# Designing a minibinder for a Papaver dirigent protein

Target, a dirigent protein from Papaver (possibly one domain of it): MSMENMSNLHFYFHDNYITGNYPTSCKIGEAPGISNSSSTLFGELYMLDSPLTVGPALDSRVIGRSQCLYGFSDQNDFAFTMGISLVFTGIKKFNGSTINIFTRNPISHTYREFAIVGGTGYFEYARGFIIGKTYWYNIKNVILEYSCTIVYY

Starting binder, 63 residues: DLLEYLSSLAKKDKKFSKVFKNVMKKMQEMKDNGEDEEDIENFLFIMVKFLEKHLESKKKKKQ

The two are predicted to dock like this:
């Protein structure tokens, strides 16, 4: 029974890009009162639109974007709930297709597993997971390495 | 030093005093659990980035 397809994708995600007047990630809201007293940033909400590249260098070929709404959702620990659309624009056969993720991200963990809950276009009916690992960071930049295992039809 | 920088960011807003104390507590828990220094440093770095995002958001609201 080989009616499903399986792909392994590997790419890099760039956060806190320092060029220009527009950051790749920004805070968009907070729970009044509760977020001010929180020791975990609980109730703070963020939005992100960041490039995905074939290699770790910032000038590497851009293949898409990560577009995310996320927030600190754990009252006792530092952790996000994240809704992510990976939008592919630089790989011809995937052009305009998305992989969609809804996941918890405990930020103190060395690697993080992100659940793939769907996709569009080429990735219709997608399921699978992404392993995210910090590749490189400095005061201005974070680069994450994403390793995706995708099953789709 | 990443911890010194994080401490300096935390002084810029009263909200961060509880956050900073909890970061220190979490860091100690990671050490007690035998986690690598590199993983602890990565956690601190992520916290630095979120304190920076918060401070940038306040700056934009006042503009």
């Amino acid at each position: 029974m080989s009616m499903e397809n399986m792909s392994n994708l590997h790419f890099y995600f760039h956060d806190n890009y320092i060029t220009g007047n527009y950051p790749t990630s920004c805070k968009i809201g907070e729970a009044p009162g509760i977020s001010n007293s929180s020791s975990t940033l609980f109730g703070e909400l963020y939005m992100l639109d960041s490039p995905l590249t074939v290699g770790p260098a910032l000038d590497s070929r851009v293949i898409g974007r990560s577009q995310c709404l996320y927030g600190f959702s754990d009252q006792n620990d530092f952790a996000f709930t994240m809704g992510i659309s990976l939008v592919f624009t630089g790989i011809k056969k995937f052009n305009g297709s998305t992989i969609n993720i809804f996941t918890r991200n405990p930020i103190s963990h060395t690697y993080r597993e992100f659940a793939i809950v769907g996709g569009t276009g080429y990735f219709e009916y997608a399921r699978g997971f992404i392993i995210g690992k910090t590749y490189w960071y400095n005061i201005k930049n974070v680069i994450l390495e994403y390793s995706c295992t995708i099953v789709y039809y | 030093d990443l911890l010194e920088y994080l401490s300096s960011l935390a002084k810029k807003d009263k909200k961060f005093s509880k956050v900073f104390k909890n970061v220190m507590k979490k860091m100690q828990e990671m050490k007690d659990n035998g986690e690598d220094e590199e993983d602890i440093e990565n956690f601190l770095f992520i916290m630095v980035k979120f304190l920076e995002k918060h401070l940038e958001s306040k700056k934009k609201k006042k503009q």

The site combines strands of the target, carrying Y46, Y70, F72, F80 and Y137, with loops that present S39, F78, I107 and I139. The binder meets it mainly through two helices. Helix 2 runs past the target's S39 and F78, while helix 3 lies across the strands.

All structures and binding effects described here come from computer prediction, and none from a laboratory experiment. Each round makes one or two replacements in the parent, the best binder so far, and is judged against it.

## Helix 3 and the target's strands

Q: What does E41Y do in helix 3?

A: Predicted binding is unchanged. The glutamate only grazes target Y137, whereas the tyrosine rests against it. The added aromatic contact brings no evident benefit, and the starting binder remains the parent.

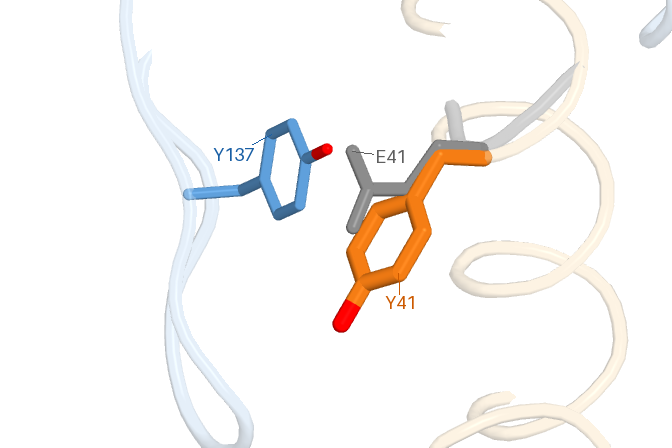
E41Y beside target Y137, with the old side chain gray, the new one orange and target residues blue. These views use one predicted model apiece and draw its polar contacts as dashes; the text counts only contacts that most of the models share.

Q: How does K53N fare, farther along the same helix?

A: Predicted affinity holds steady. The lysine lies against target S25 and Y46, while the shorter asparagine just brushes target K27 and Y46. The lysine's contacts seem to contribute little, and the parent stays.

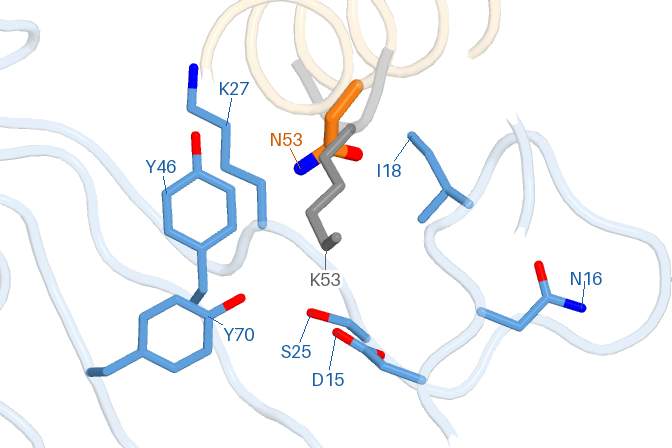
K53N with target residues including S25, K27 and Y46.

Q: What happens when E41F and F43Y are made together?

A: Predicted binding is reduced, and the pair is dropped. Like the glutamate, F41 hardly reaches target Y137. Y43 keeps the phenylalanine's contacts with target I107 and S108 but loses target F78. Elsewhere, helix 2 gains hydrogen bonds, while binder H54 and S57 let go of target K27. A hydroxyl at 43 may suit its largely nonpolar surroundings poorly, though neither replacement is tested alone.

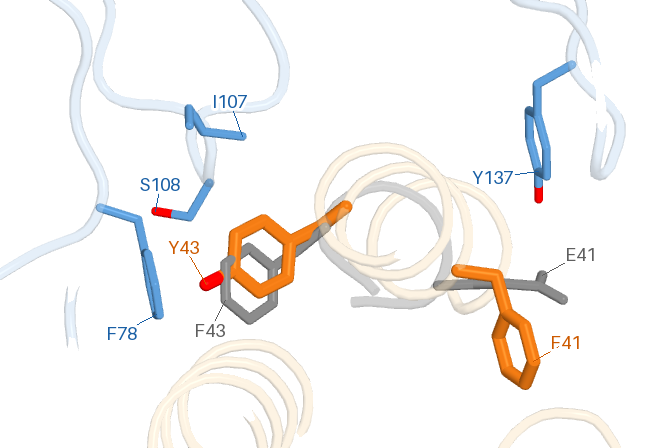
E41F and F43Y with target F78, I107, S108 and Y137.

Q: What comes of F45W in helix 3?

A: There is no real change in predicted binding. Both rings contact target Y137, N138 and I139. Tryptophan adds a hydrogen bond to the backbone of target N138 but gives up target V142, which may be an even trade. F45 stays in the parent.

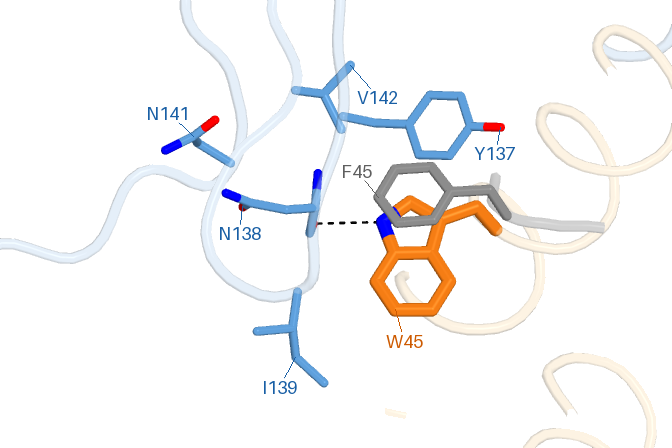
F45W with target residues including Y137, N138, I139 and V142.

Q: And K53L?

A: Predicted affinity rises, and this design becomes the parent. Leucine keeps the lysine's contacts with target S25 and Y46 and adds target Y17. Nearby, binder K49 gains a salt bridge to target D15, and binder E52 settles against target I18. Since asparagine also removes the charge without helping, the likely advantage is a hydrophobic side chain that fits against the tyrosine rings.

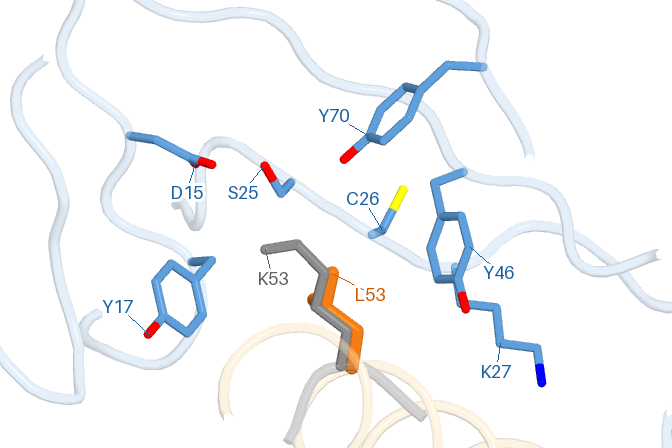
K53L with target residues including Y17, S25 and Y46.

## The target's aromatic surface

Q: What is the effect of V23F in helix 2?

A: Predicted binding stays level. Valine already touches target F78, and phenylalanine does the same without finding another partner. The extra bulk appears to offer nothing, so V23 remains.

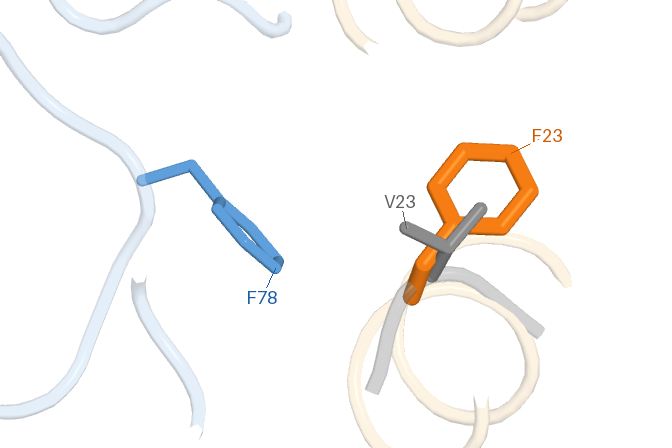
V23F beside target F78.

Q: How do F45M and F50H perform together in helix 3?

A: Predicted binding is improved, and both join K53L in the new parent. In the previous parent, F45 touches target Y17, Y137 and V142; the flexible methionine exchanges Y17 for target T134. H50 keeps the phenylalanine's place among target Y46, Y70, F72 and F80, and adds a hydrogen bond to Y70. Binder I46 also reaches target F80, and binder K49 hydrogen-bonds to target S25.

Histidine offers both a flat ring and polar nitrogens, a plausible match for a cluster containing tyrosine hydroxyls. Still, the gain belongs to the pair, as neither replacement is made separately.

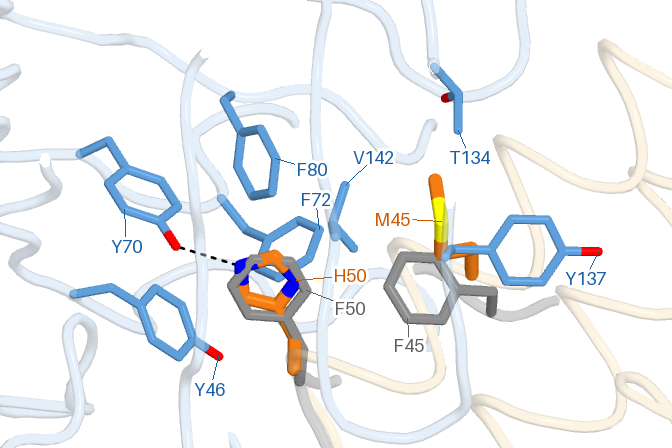
F45M and F50H with target Y46, Y70, F72, F80, T134, Y137 and V142.

## Helix 2 and the serine-rich stretch

Q: What follows from combining K18R and M30Q?

A: Predicted affinity is about the same. Arginine retains the lysine's contact with target S39, extends to target S37 and hydrogen-bonds to its backbone. Glutamine largely loses the methionine's contact with target S108. The effects may be small or may cancel, and neither replacement is kept.

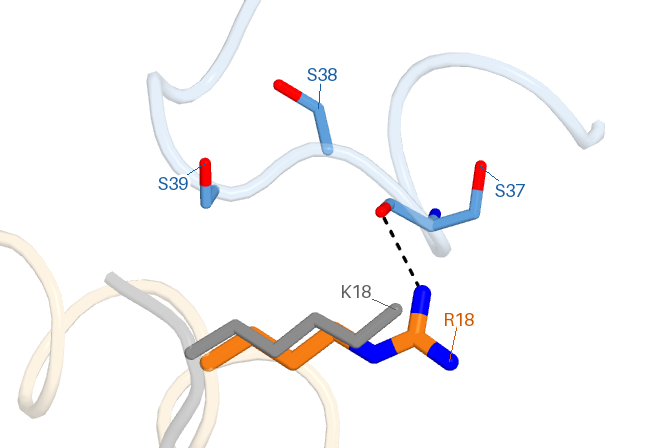
K18R with target S37, S38 and S39.

Q: What about K18Q on its own?

A: Predicted binding is unchanged, as is the parent. Glutamine lies against target S39 just as lysine does. These serines carry no charge, which may explain why a neutral polar side chain serves equally well.

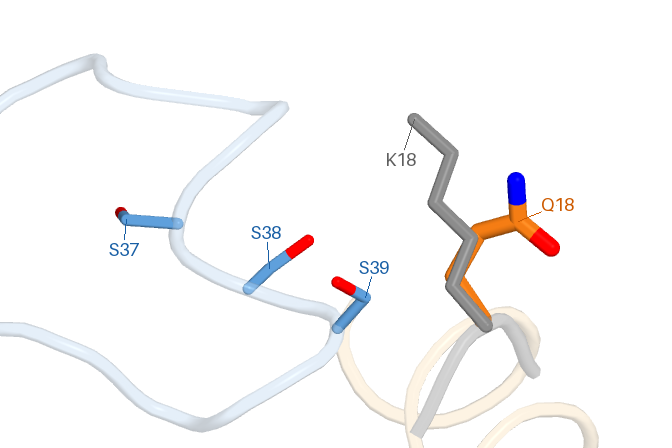
K18Q with target S37, S38 and S39.

Q: How does the model respond to N22T?

A: Predicted affinity neither rises nor falls. Threonine reproduces the asparagine's hydrogen bond to the backbone of target S39, along with its contacts to target S39 and F78. Either small polar residue seems able to fill the role, and N22 stays.

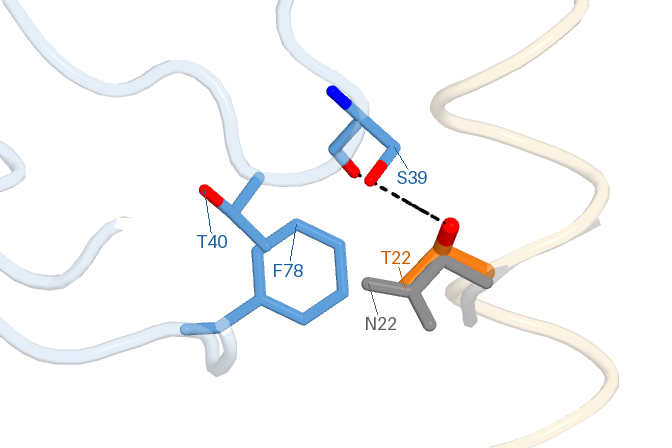
N22T with target S39, T40 and F78.

## The C-terminal part of helix 3

Q: What does E52I do?

A: Predicted affinity falls, so E52 is retained. Glutamate lies against target Y17 and I18; isoleucine keeps I18 but trades Y17 for target I139. Helix 2 gains hydrogen bonds, yet binder V19 loses target F78 and binder L53 loses target C26. The branched side chain may shift how the binder sits, so nearby isoleucines on the target are no guarantee that a hydrophobic residue will help.

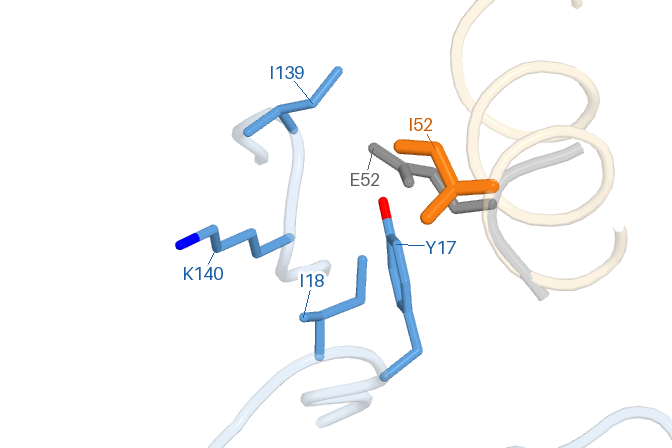
E52I with target Y17, I18, I139 and K140.

Q: What is the result of H54V?

A: Predicted binding is essentially unaffected. Histidine hydrogen-bonds to target K27, whereas valine only skims target K27, E44 and Y46. That bond appears dispensable, perhaps because water can satisfy the lysine instead. The parent keeps H54.

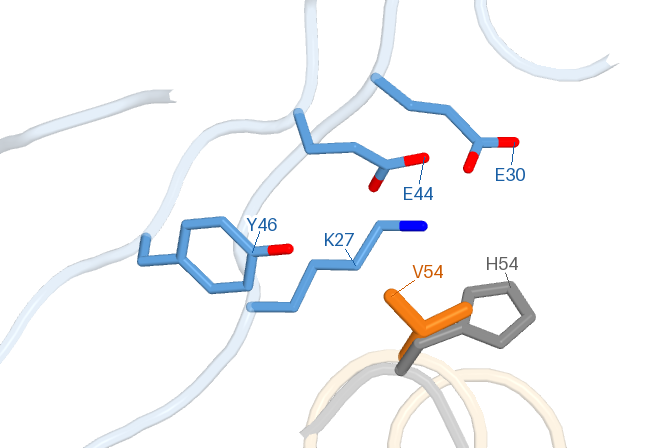
H54V with target K27, E30, E44 and Y46.

Q: And K60R, near the binder's C-terminus?

A: Predicted affinity stays where it was. Neither lysine nor arginine makes a lasting contact with the target, and the positive charge is preserved. Position 60 seems to lie outside the working interface, and the replacement is set aside.

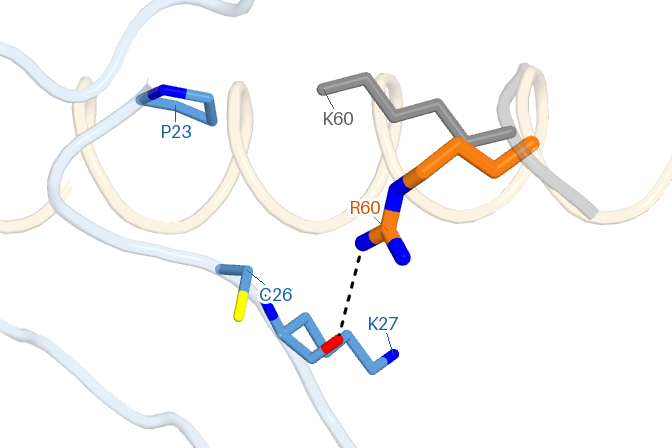
K60R with target P23, C26 and K27.

## Around target Y137 and the flanking loops

Q: What happens when L2N in helix 1 accompanies K18R?

A: Predicted binding is reduced, and neither is carried forward. Leucine rests against target Y137, which asparagine scarcely reaches. Arginine keeps the lysine's contact with target S39, adds target S37 and hydrogen-bonds to the backbone of target N36. Because K18R is tolerated alongside M30Q, the lost leucine contact is the likelier cause, although L2N is not tested alone.

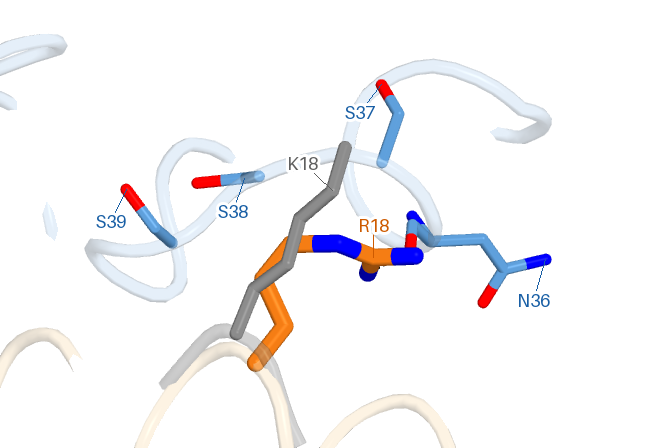
K18R with target N36, S37, S38 and S39.

Q: How does E41D compare with the parent?

A: Predicted binding is unchanged. In this parent E41 hydrogen-bonds to target Y137, and the shorter aspartate does so too. With charge and bond both preserved, little difference would be expected, and E41 stays.

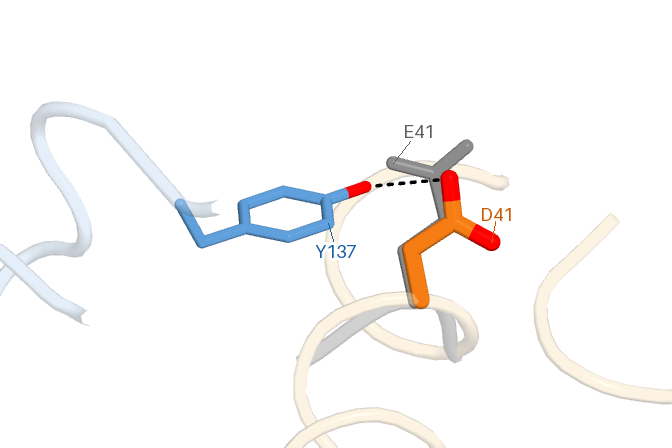
E41D beside target Y137.

Q: What does F43L bring to helix 3?

A: Predicted affinity is level with the parent's, which keeps F43. Leucine holds on to target F78 and I107 but loses target S108, while binder D39 and N42 gain hydrogen bonds to target T110 and the backbone of target I107, respectively. A ring seems unnecessary here. Both tolerated residues are nonpolar and touch target F78, unlike the tyrosine tried with E41F.

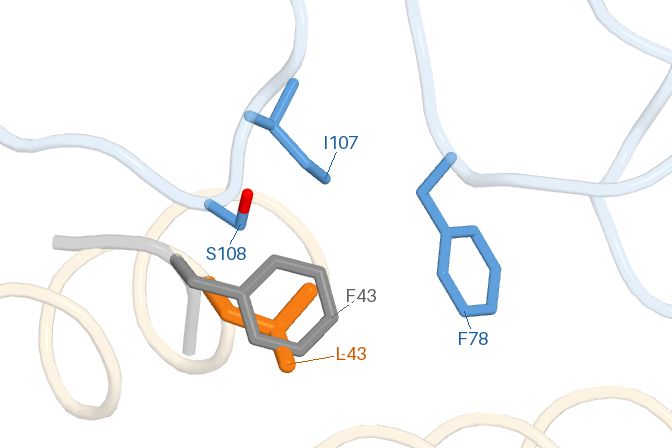
F43L with target F78, I107 and S108.

Q: What if E41G removes that position's side chain?

A: Predicted binding again shows no real change, and the parent stands. Glycine loses the hydrogen bond to target Y137 and has almost no contact with it. As tyrosine and aspartate also make no difference, position 41 appears to contribute little.

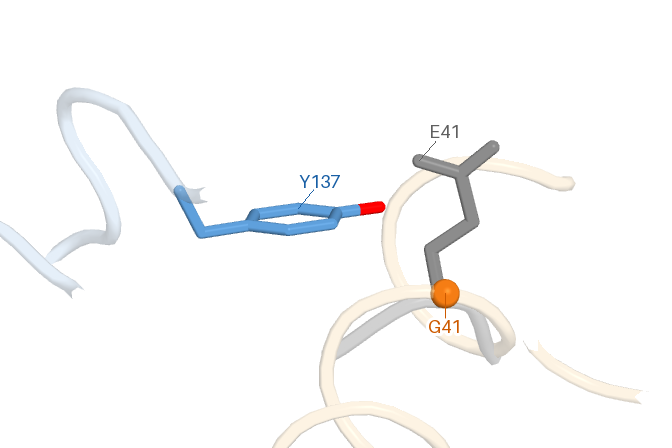
E41G beside target Y137.

Q: What is the outcome of N22W together with H50D?

A: Predicted affinity falls sharply, and the pair is discarded. Tryptophan still touches target S39 and F78, with a hydrogen bond to S39 itself in place of the asparagine's bond to its backbone. Binder K18 loses that serine. Aspartate keeps target Y46 and F72 but loses target Y70 and F80, including the histidine's hydrogen bond. Placing a short, charged side chain among aromatic rings is probably costly, but the bulky tryptophan may share the blame.

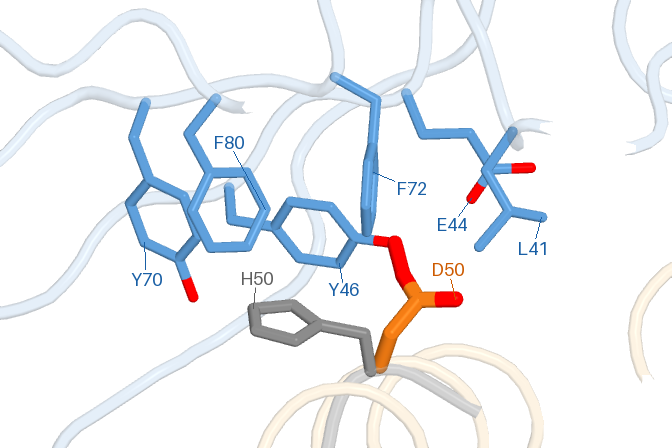
H50D with target residues including Y46, Y70, F72 and F80.

## The whole interface

The best design comes from round 7 and carries F45M, F50H and K53L. Its predicted binding is greatly improved over the start, and its interface is modelled with confidence.

Final binder: DLLEYLSSLAKKDKKFSKVFKNVMKKMQEMKDNGEDEEDIENFLMIMVKHLELHLESKKKKKQ

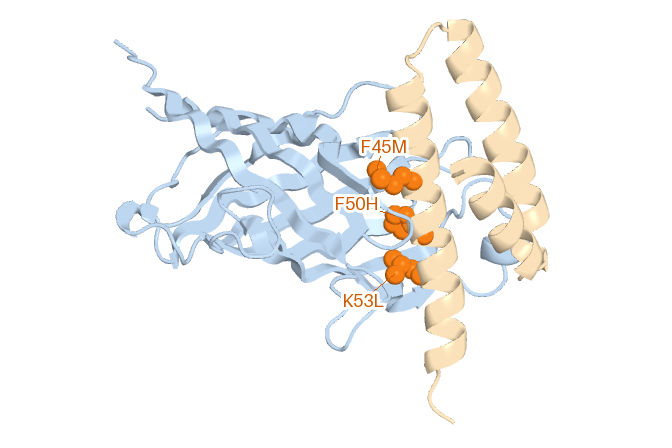
The final complex, with the target pale blue, the binder pale orange and the side chains that differ from the start as orange spheres.

## What this target wants from a binder

The predictions favor a helix 3 that fits closely against the target's aromatic strands. Leucine at binder position 53, against target Y17 and Y46, is the best-supported choice. Position 50 appears to need a ring among target Y46, Y70, F72 and F80, and histidine there is favored in combination with methionine at 45.

Around this core, the models favor nonpolar phenylalanine or leucine at 43, facing target F78 and I107, and a small polar residue at 22 that bonds to the backbone of target S39. They prefer glutamate to isoleucine at 52, and probably leucine at 2 against target Y137. Binder K15, K26 and K49 form modelled salt bridges with target E30 and E44, D77, and D15, respectively, though none is tested by replacement. Positions 18, 23, 41, 54 and 60 show some latitude.

The predictions argue most strongly against N22W with H50D, and also against E52I, E41F with F43Y, and L2N with K18R. Extra bulk or an added hydrogen bond at the rim does little for predicted affinity, while the gains come from reshaping the center of the contact along helix 3.